# Interface swaps in a nanobody against a bacterial 2OG-Fe(II) oxygenase

Target, a bacterial 2OG-Fe(II) oxygenase: MSITVGLGDDITLAFGVPLLLRAMPEAAEVNPGLARAILAREAQGKGVNKSNSGGWHSEESLMVWPEPEIQTLRGWIDAAIQSICRLPYRQSPQAVDIAYRATGWANVNRHGHYNNLHIHAGSHWAVVYYVAVGKEEPGHPLNGQLELRDPRPAAGHGRLPGFMFGRAITVRPQPGLLVVFPAWLEHWVHPFYGRGERISIAVNIDITRFDVRQPAGGPAPA

Starting nanobody, numbered sequentially rather than by an antibody scheme: QVQLVETGGGLVQAGGSLRLSCVASGGTFIILSMGWFRQAPGKERDFVAGIGWALDRTYYQDSVKGRFTISRDNAKNTVYLQMNSLKPEDTAVYYCKARTFNLGPISEGGTVWGRGTLVTVSS

The predicted pose of the binder on its target:
């Protein structure tokens, strides 16, 4: 007697970490205004100190800034949050209705600046949008890249070829790239070495309402 | 507080056309996207079409592609649904939906629904 096991019969993947990576094709039209708004604010104040080492971190009021480019960004973020929240509901995505609070800020990193390993405790989703990436200096692997860490504490003890146990994912910044990941995911930004500015926008998303309509049920006795 | 008001419903013969409008008004708000849903008797509310508000991205349920066209007029805070080649299966109450962002003391994204407009397609 032989036992046949097909992929998808009794083997499944568990504990997935959702990650959204979306290139915004309109970035060239929008990013210059975002950069002007951010750099103007940097010129007027010291910012705040959070995970940044060097660099400038704006006040966390970005999502209420008046510039029209921020209105466009709000729409992009809303669409991305609606998409990632519907991942478990692919068969009935319109049954999902969400509301959220959004808290956003900008980071301006120059030569040698980075962001320490951290999470966004108390939020559901973390959003990163890349406005400007500067010009990278050669000779620095992972220059300015976002690193996302495997959240499983013991995973590094059981590594196997082809499995991502205990490994990290890096995201190379590109102007117009929007990234969404769970706020509990440990991440850091490698030092940027180069000319110009590495400008990013970060947003914490706190889901305040997550309603799922039940689809029309099967027949009930009349 | 934002309100959505649909207009343009009515009775039409199969093969005919209707144009629905939905106007958003009231309060301090930013529209992020708008769209149309419909609910036939005894059925759940189903997606019909959607449109982004800052940039032109449109989305359609497969059964209406090529027959229905969604469009917007940002100056009037209005979304339109042009419904052509109507079939009896299109009979439903059509609801406008908006995703909005409030700029009040707490910055919040959320949903607003209209009251609906009835579309009846006779054979």
């Amino acid at each position: 007697m032989s036992i046949t096991v097909g992929l998808g019969d009794d083997i499944t993947l568990a504990f997935g970490v959702p990650l959204l990576l979306r290139a915004m094709p309109e970035a060239a039209e929008v990013n210059p205004g975002l950069a002007r708004a951010i750099l103007a604010r940097e010129a007027q104040g010291k910012g705040v100190n959070k995970s940044n080492s060097g660099g400038w971190h704006s006040e966390e009021s970005l999502m209420v800034w008046p510039e029209p480019e921020i209105q466009t960004l709000r729409g992009w973020i809303d669409a991305a949050i609606q998409s990632i929240c519907r991942l478990p509901y692919r068969q009935s995505p319109q049954a999902v209705d969400i509301a959220y609070r959004a808290t956003g800020w900008a980071n301006v990193n120059r030569h040698g600046h980075y962001n320490n390993l951290h999470i966004h405790a108390g939020s559901h989703w973390a959003v990163v949008y890349y406005v400007a990436v500067g010009k990278e200096e050669p000779g620095h692997p992972l220059n300015g890249q976002l690193e996302l860490r495997d959240p499983r504490p013991a995973a590094g003890h059981g590594r196997l070829p082809g499995f991502m146990f205990g490994r990290a994912i890096t995201v190379r910044p590109q102007p117009g790239l929007l990234v969404v990941f769970p706020a509990w995911l440990e991440h850091w930004v490698h030092p940027f070495y180069g000319r110009g500015e590495r400008i990013s926008i970060a947003v914490n998303i706190d889901i305040t309402r997550f309603d799922v309509r039940q689809p029309a049920g099967g027949p009930a006795p009349a | 507080q934002v309100q959505l008001v649909e207009t343009g419903g009515g009775l039409v013969q199969a093969g005919g056309s209707l144009r629905l409008s939905c106007v958003a008004s009231g309060g301090t708000f930013i529209i992020l996207s708008m769209g149309w849903f419909r609910q036939a008797p005894g059925k759940e509310r189903d997606f019909v079409a959607g449109i982004g508000w800052a940039l032109d991205r449109t989305y359609y349920q497969d059964s209406v592609k090529g027959r229905f066209t969604i469009s917007r007029d940002n100056a009037k805070n209005t979304v339109y649904l042009q419904m052509n080649s109507l079939k009896p299966e299109d009979t439903a109450v059509y609801y406008c939906k908006a995703r909005t962002f409030n700029l009040g003391p707490i910055s919040e994204g959320g949903t607003v629904w209209g009251r609906g407009t009835l579309v009846t397609v006779s054979s």

All structures and outcomes were computed rather than measured, with each effect drawn from comparing predicted interfaces.

## Leu55 to Met and Glu108 to Leu

With Leu55 to Met in CDR2 and Glu108 to Leu in CDR3, the nanobody was predicted to bind far worse. Leu55 had rested against target Glu26 and Thr72, and Glu108 against target Arg101. No reliable pose emerged, and neither swap could be blamed alone.

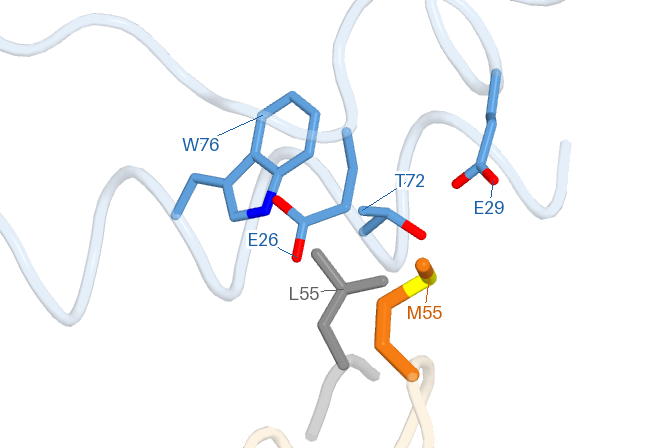
Binder Leu55 to Met near target Glu26 and Thr72, with the old side chain gray, the new one orange and target residues blue. Throughout, dashed lines are the polar contacts of just the one model drawn; a bond that most other predictions lack is treated as absent in the text.

## Ile30 to Gln

The Ile30 to Gln design gained predicted binding strength and became the incumbent. In CDR1, isoleucine had simply leaned on target Gln71. Glutamine kept that contact and hydrogen-bonded to the Gln71 backbone and target Arg74, which probably explained the gain. Elsewhere, binder Lys97 moved away from the like-charged target Arg86.

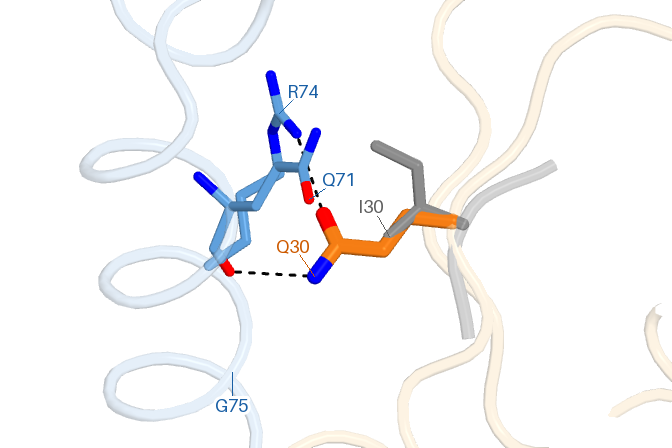
Binder Ile30 to Gln beside target Gln71 and Arg74.

## Thr111 to Glu

Thr111 to Glu in CDR3 was computed to be detrimental. Threonine had hydrogen-bonded to target Asp97. Glutamate formed a salt bridge with target Arg86 but put its negative charge beside Asp97, and the pose shifted. The repulsion and lost hydrogen bond likely outweighed the new bridge.

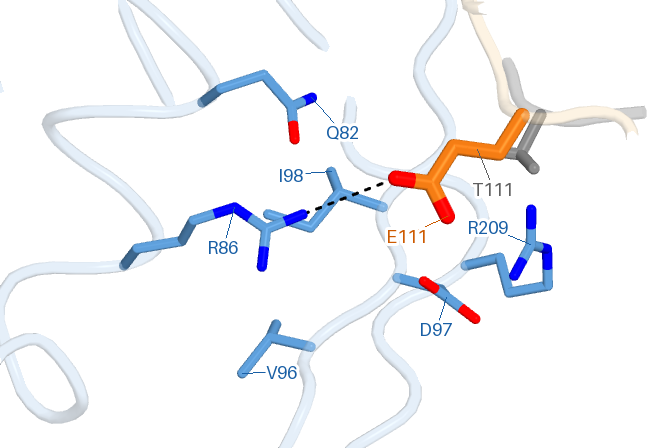
Binder Thr111 to Glu near target Arg86 and Asp97.

## Ser107 to Phe and Gly109 to Gln

With Ser107 to Phe and Gly109 to Gln, modelled association was strongly disfavored relative to the incumbent. These CDR3 positions had paired backbone to backbone with a target strand, at Ala102 and Tyr100 respectively. The design could not be placed confidently, perhaps because the added bulk obstructed that pairing.

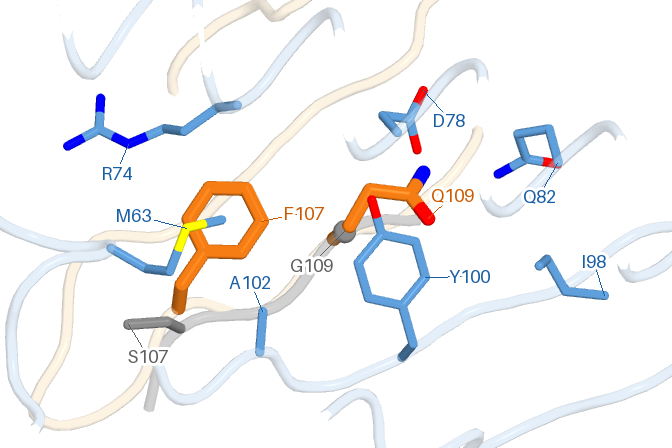
Binder Ser107 to Phe and Gly109 to Gln near target Tyr100 and Ala102.

## Ser107 to Lys and Glu108 to Pro

With Ser107 to Lys and Glu108 to Pro in place, predicted binding was far worse. Ser107 had bonded to the target Ala102 backbone, and Glu108 had formed a salt bridge with target Arg101. Proline removed that charge and may have distorted the paired backbone, but no dependable pose showed this.

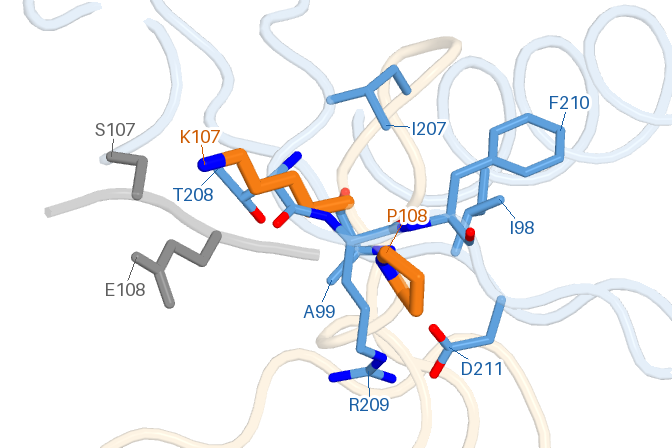
Binder Ser107 to Lys and Glu108 to Pro, overlaid on the earlier pose, near target Ala99 and Thr208.

## Arg99 to Ala

The Arg99 to Ala design lost predicted strength against the incumbent. This CDR3 arginine had made a salt bridge to target Asp78 and a hydrogen bond to the target Ile98 backbone. Alanine only grazed Asp78 and the pose moved, suggesting that the long, positive side chain had anchored the loop between helix and strand.

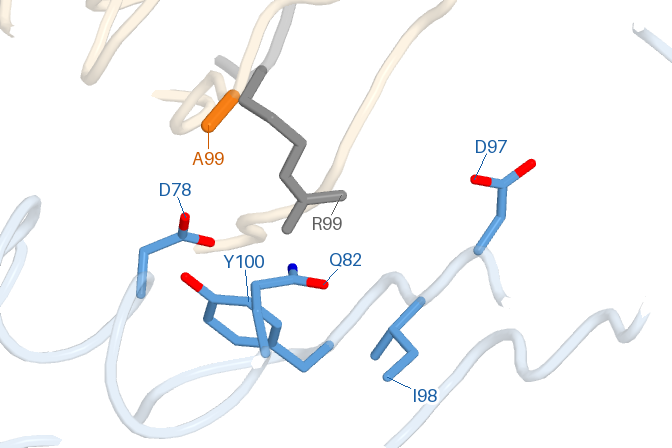
Binder Arg99 to Ala near target Asp78 and Ile98.

## Glu108 to Asp

The computed verdict on Glu108 to Asp was strongly detrimental. Glutamate had lain against target Arg101 and paired with its charge, whereas aspartate yielded no trustworthy pose. Since the charge was unchanged, shorter reach or aspartate's weaker preference for strands may have been responsible.

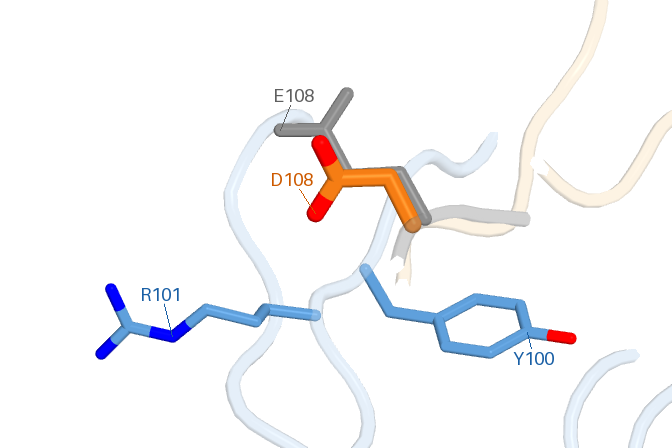
Binder Glu108 to Asp beside target Tyr100 and Arg101.

## Ser107 to Gly and Gly109 to Ala

For the design carrying Ser107 to Gly and Gly109 to Ala, predicted association was favored, making it the new incumbent. Both positions kept their backbone hydrogen bonds, and alanine added packing against target Tyr100. That methyl group plausibly helped, although the swaps were made together.

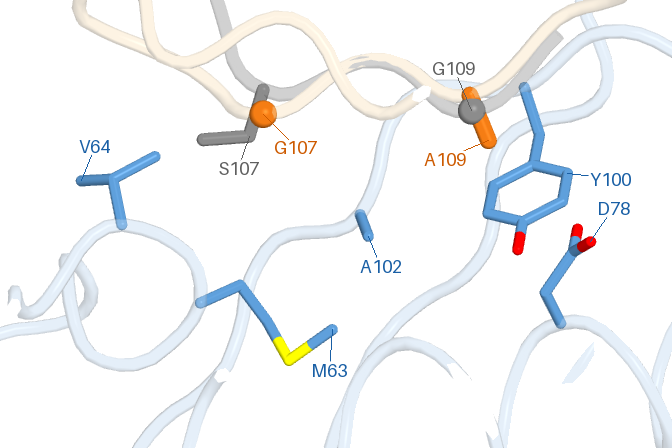
Binder Ser107 to Gly and Gly109 to Ala near target Tyr100 and Ala102.

## Phe101 to Leu

With Phe101 to Leu in CDR3, the nanobody was expected to bind worse. The ring had nestled against target Met63, Arg74 and Ala102. Leucine reached only Arg74, so it was probably too small to span the patch.

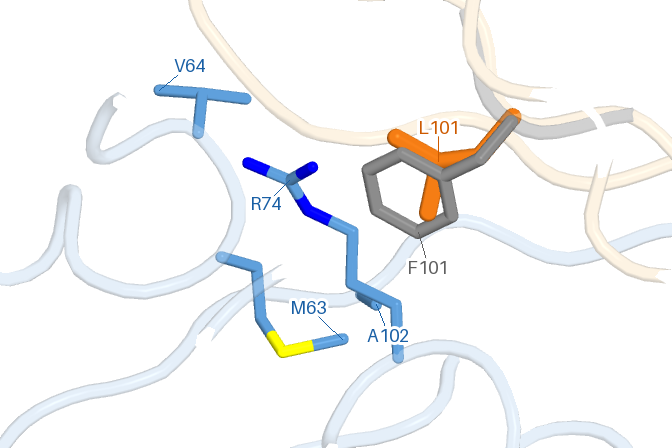
Binder Phe101 to Leu near target Met63, Arg74 and Ala102.

## Phe101 to Trp

The Phe101 to Trp design roughly kept the incumbent's predicted strength. Tryptophan retained the contacts with target Met63, Arg74 and Ala102, while binder Leu103 lost touch with target Val64. A larger ring apparently offered no net benefit, and phenylalanine stayed.

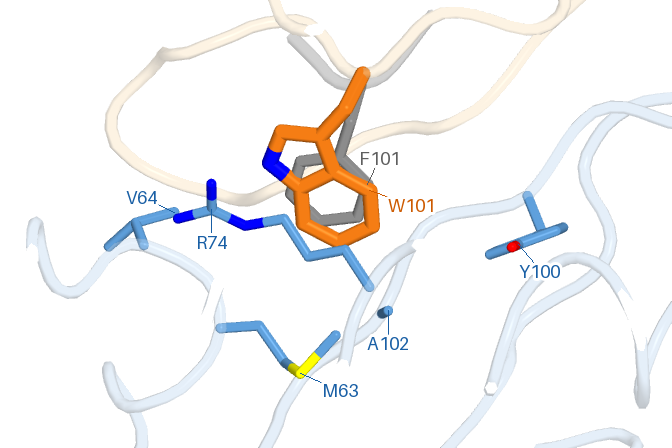
Binder Phe101 to Trp near target Met63, Val64, Arg74 and Ala102.

## Leu32 to Lys, Ala54 to Lys, Ile106 to Asn and Glu108 to Trp

Together, these swaps were predicted to be strongly detrimental. Leu32 had touched target Arg74 and Asp78, Ala54 had met target Thr72, and Ile106 and Glu108 had both contacted target Arg101. No credible pose remained. Losing Glu108 may have sufficed, given the aspartate result.

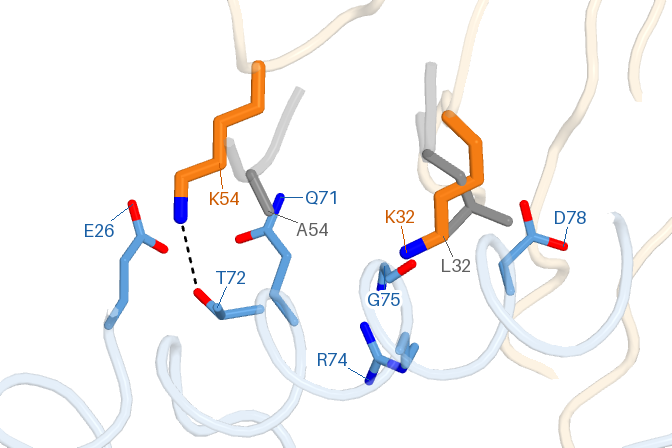
Binder Leu32 to Lys and Ala54 to Lys near target Thr72, Arg74 and Asp78.

## Gly52 to Lys, Asp56 to Gly, Ile106 to Glu and Gly110 to Tyr

Modelled association for this design was favored over the incumbent, and all four swaps were carried forward. In CDR3, Glu106 kept isoleucine's packing against target Arg101 and added a salt bridge, while Tyr110 only brushed target Ile98, Ala99 and Arg209. In CDR2, Lys52 scarcely reached target Ala79, and position 56 made no steady contact before or after. No single swap could be credited.

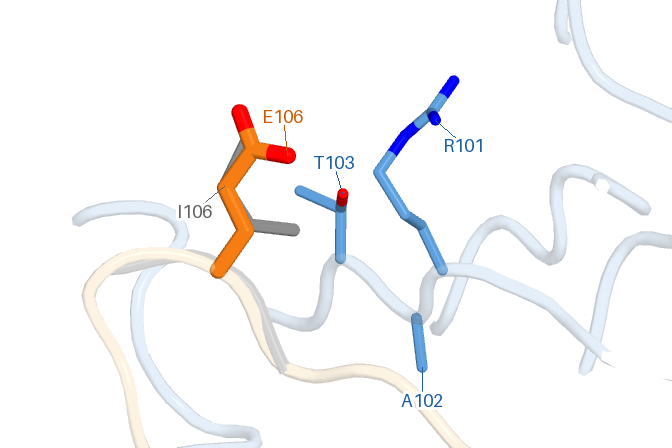
Binder Ile106 to Glu beside target Arg101.

## Ala109 to Leu

With Ala109 to Leu, predicted binding became far worse. Leucine kept the backbone bond and packing with target Tyr100 and also reached target Asp78. However, binder Phe101 came off target Ala102, and binder Glu108 off target Arg101. The extra bulk seemingly disturbed its neighbors.

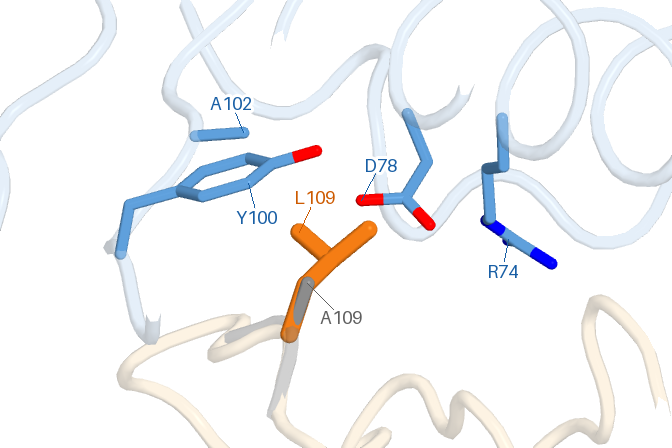
Binder Ala109 to Leu near target Asp78 and Tyr100.

## Glu106 to Ile

Reverting Glu106 to Ile left predicted strength about level, so the incumbent stayed. Isoleucine still lay against target Arg101, without the salt bridge. That bridge thus looked dispensable, and the earlier gain probably owed more to the accompanying swaps, though their faint contacts did not explain how.

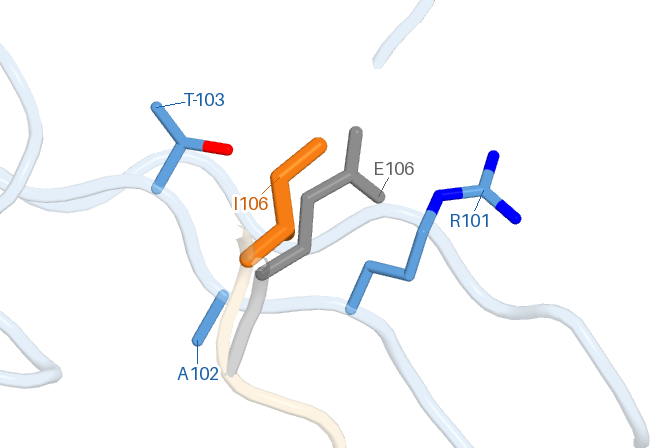
Binder Glu106 to Ile beside target Arg101.

## Gln30 to Thr, Arg99 to Met, Gly107 to Lys and Ala109 to Met

The computed effect of this combination was severely detrimental, with no convincing pose. It removed the side chains bonding to target Gln71, Arg74 and Asp78 and added bulk along the paired strand. Several of these changes could have contributed.

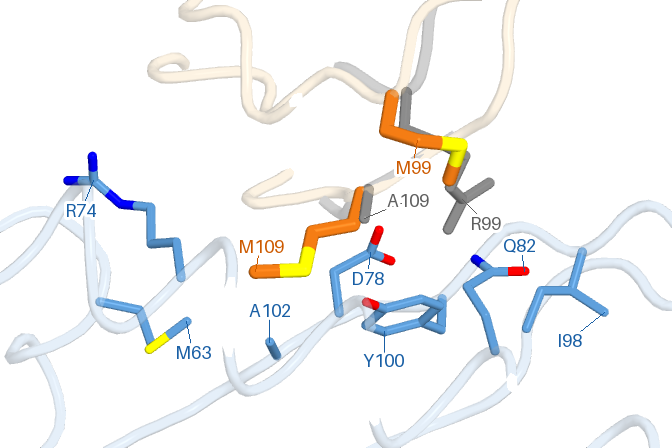
Binder Ala109 to Met and Arg99 to Met near target Asp78, Ile98 and Tyr100.

## Gly107 to Ser and Thr111 to Ser

With Gly107 to Ser and Thr111 to Ser, predicted association was on par with the incumbent, which was retained. Ser107 kept the backbone bond to target Ala102, and Ser111 the hydrogen bond to target Asp97. Binder Phe101 and Glu108 lost the same packing as in the Leu109 design, so those losses alone did not explain that design's large drop.

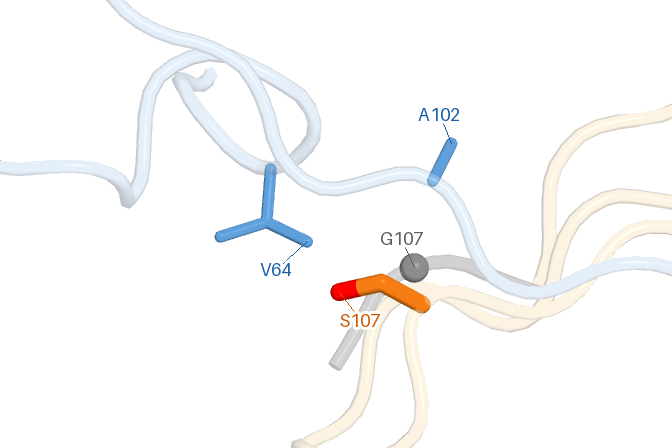
Binder Gly107 to Ser near target Val64 and Ala102.

## The best design and what the predictions favored

The best design carried Ile30 to Gln, Gly52 to Lys, Asp56 to Gly, Ile106 to Glu, Ser107 to Gly, Gly109 to Ala and Gly110 to Tyr. It had a confidently modelled interface and was predicted to bind far better than the start.

Its sequence: QVQLVETGGGLVQAGGSLRLSCVASGGTFQILSMGWFRQAPGKERDFVAGIKWALGRTYYQDSVKGRFTISRDNAKNTVYLQMNSLKPEDTAVYYCKARTFNLGPEGEAYTVWGRGTLVTVSS

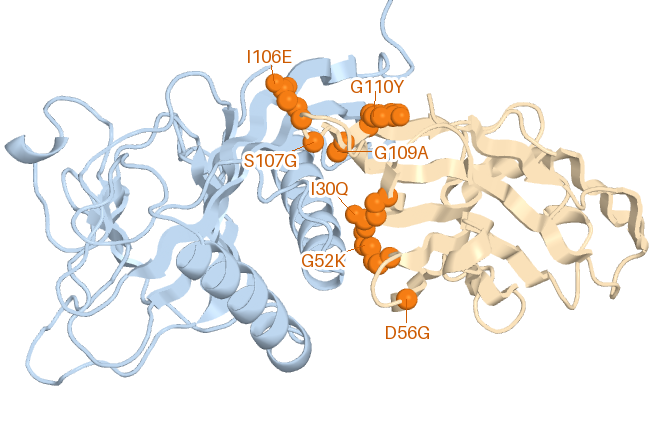
The whole final complex, with the target pale blue, the binder pale orange and side chains that differ from the start as orange spheres.

The predictions favored a CDR3 whose backbone paired with target Tyr100 and Ala102, using glycine or serine at binder position 107, glutamate at 108 and alanine at 109. Around that strand, they favored Arg99 facing target Asp78, an aromatic ring at binder 101 against target Met63 and Arg74, and a small hydroxyl side chain at binder 111 for target Asp97. In CDR1, they preferred the hydrogen-bonding Gln30 to isoleucine, while CDR3 position 106 accepted either glutamate or isoleucine.

They argued against bulk at binder 109, shrinking Arg99 or Phe101, placing an acid at 111, and replacing Glu108, even with aspartate. Large residues at binder 107 also looked risky, though they were tried only alongside other swaps.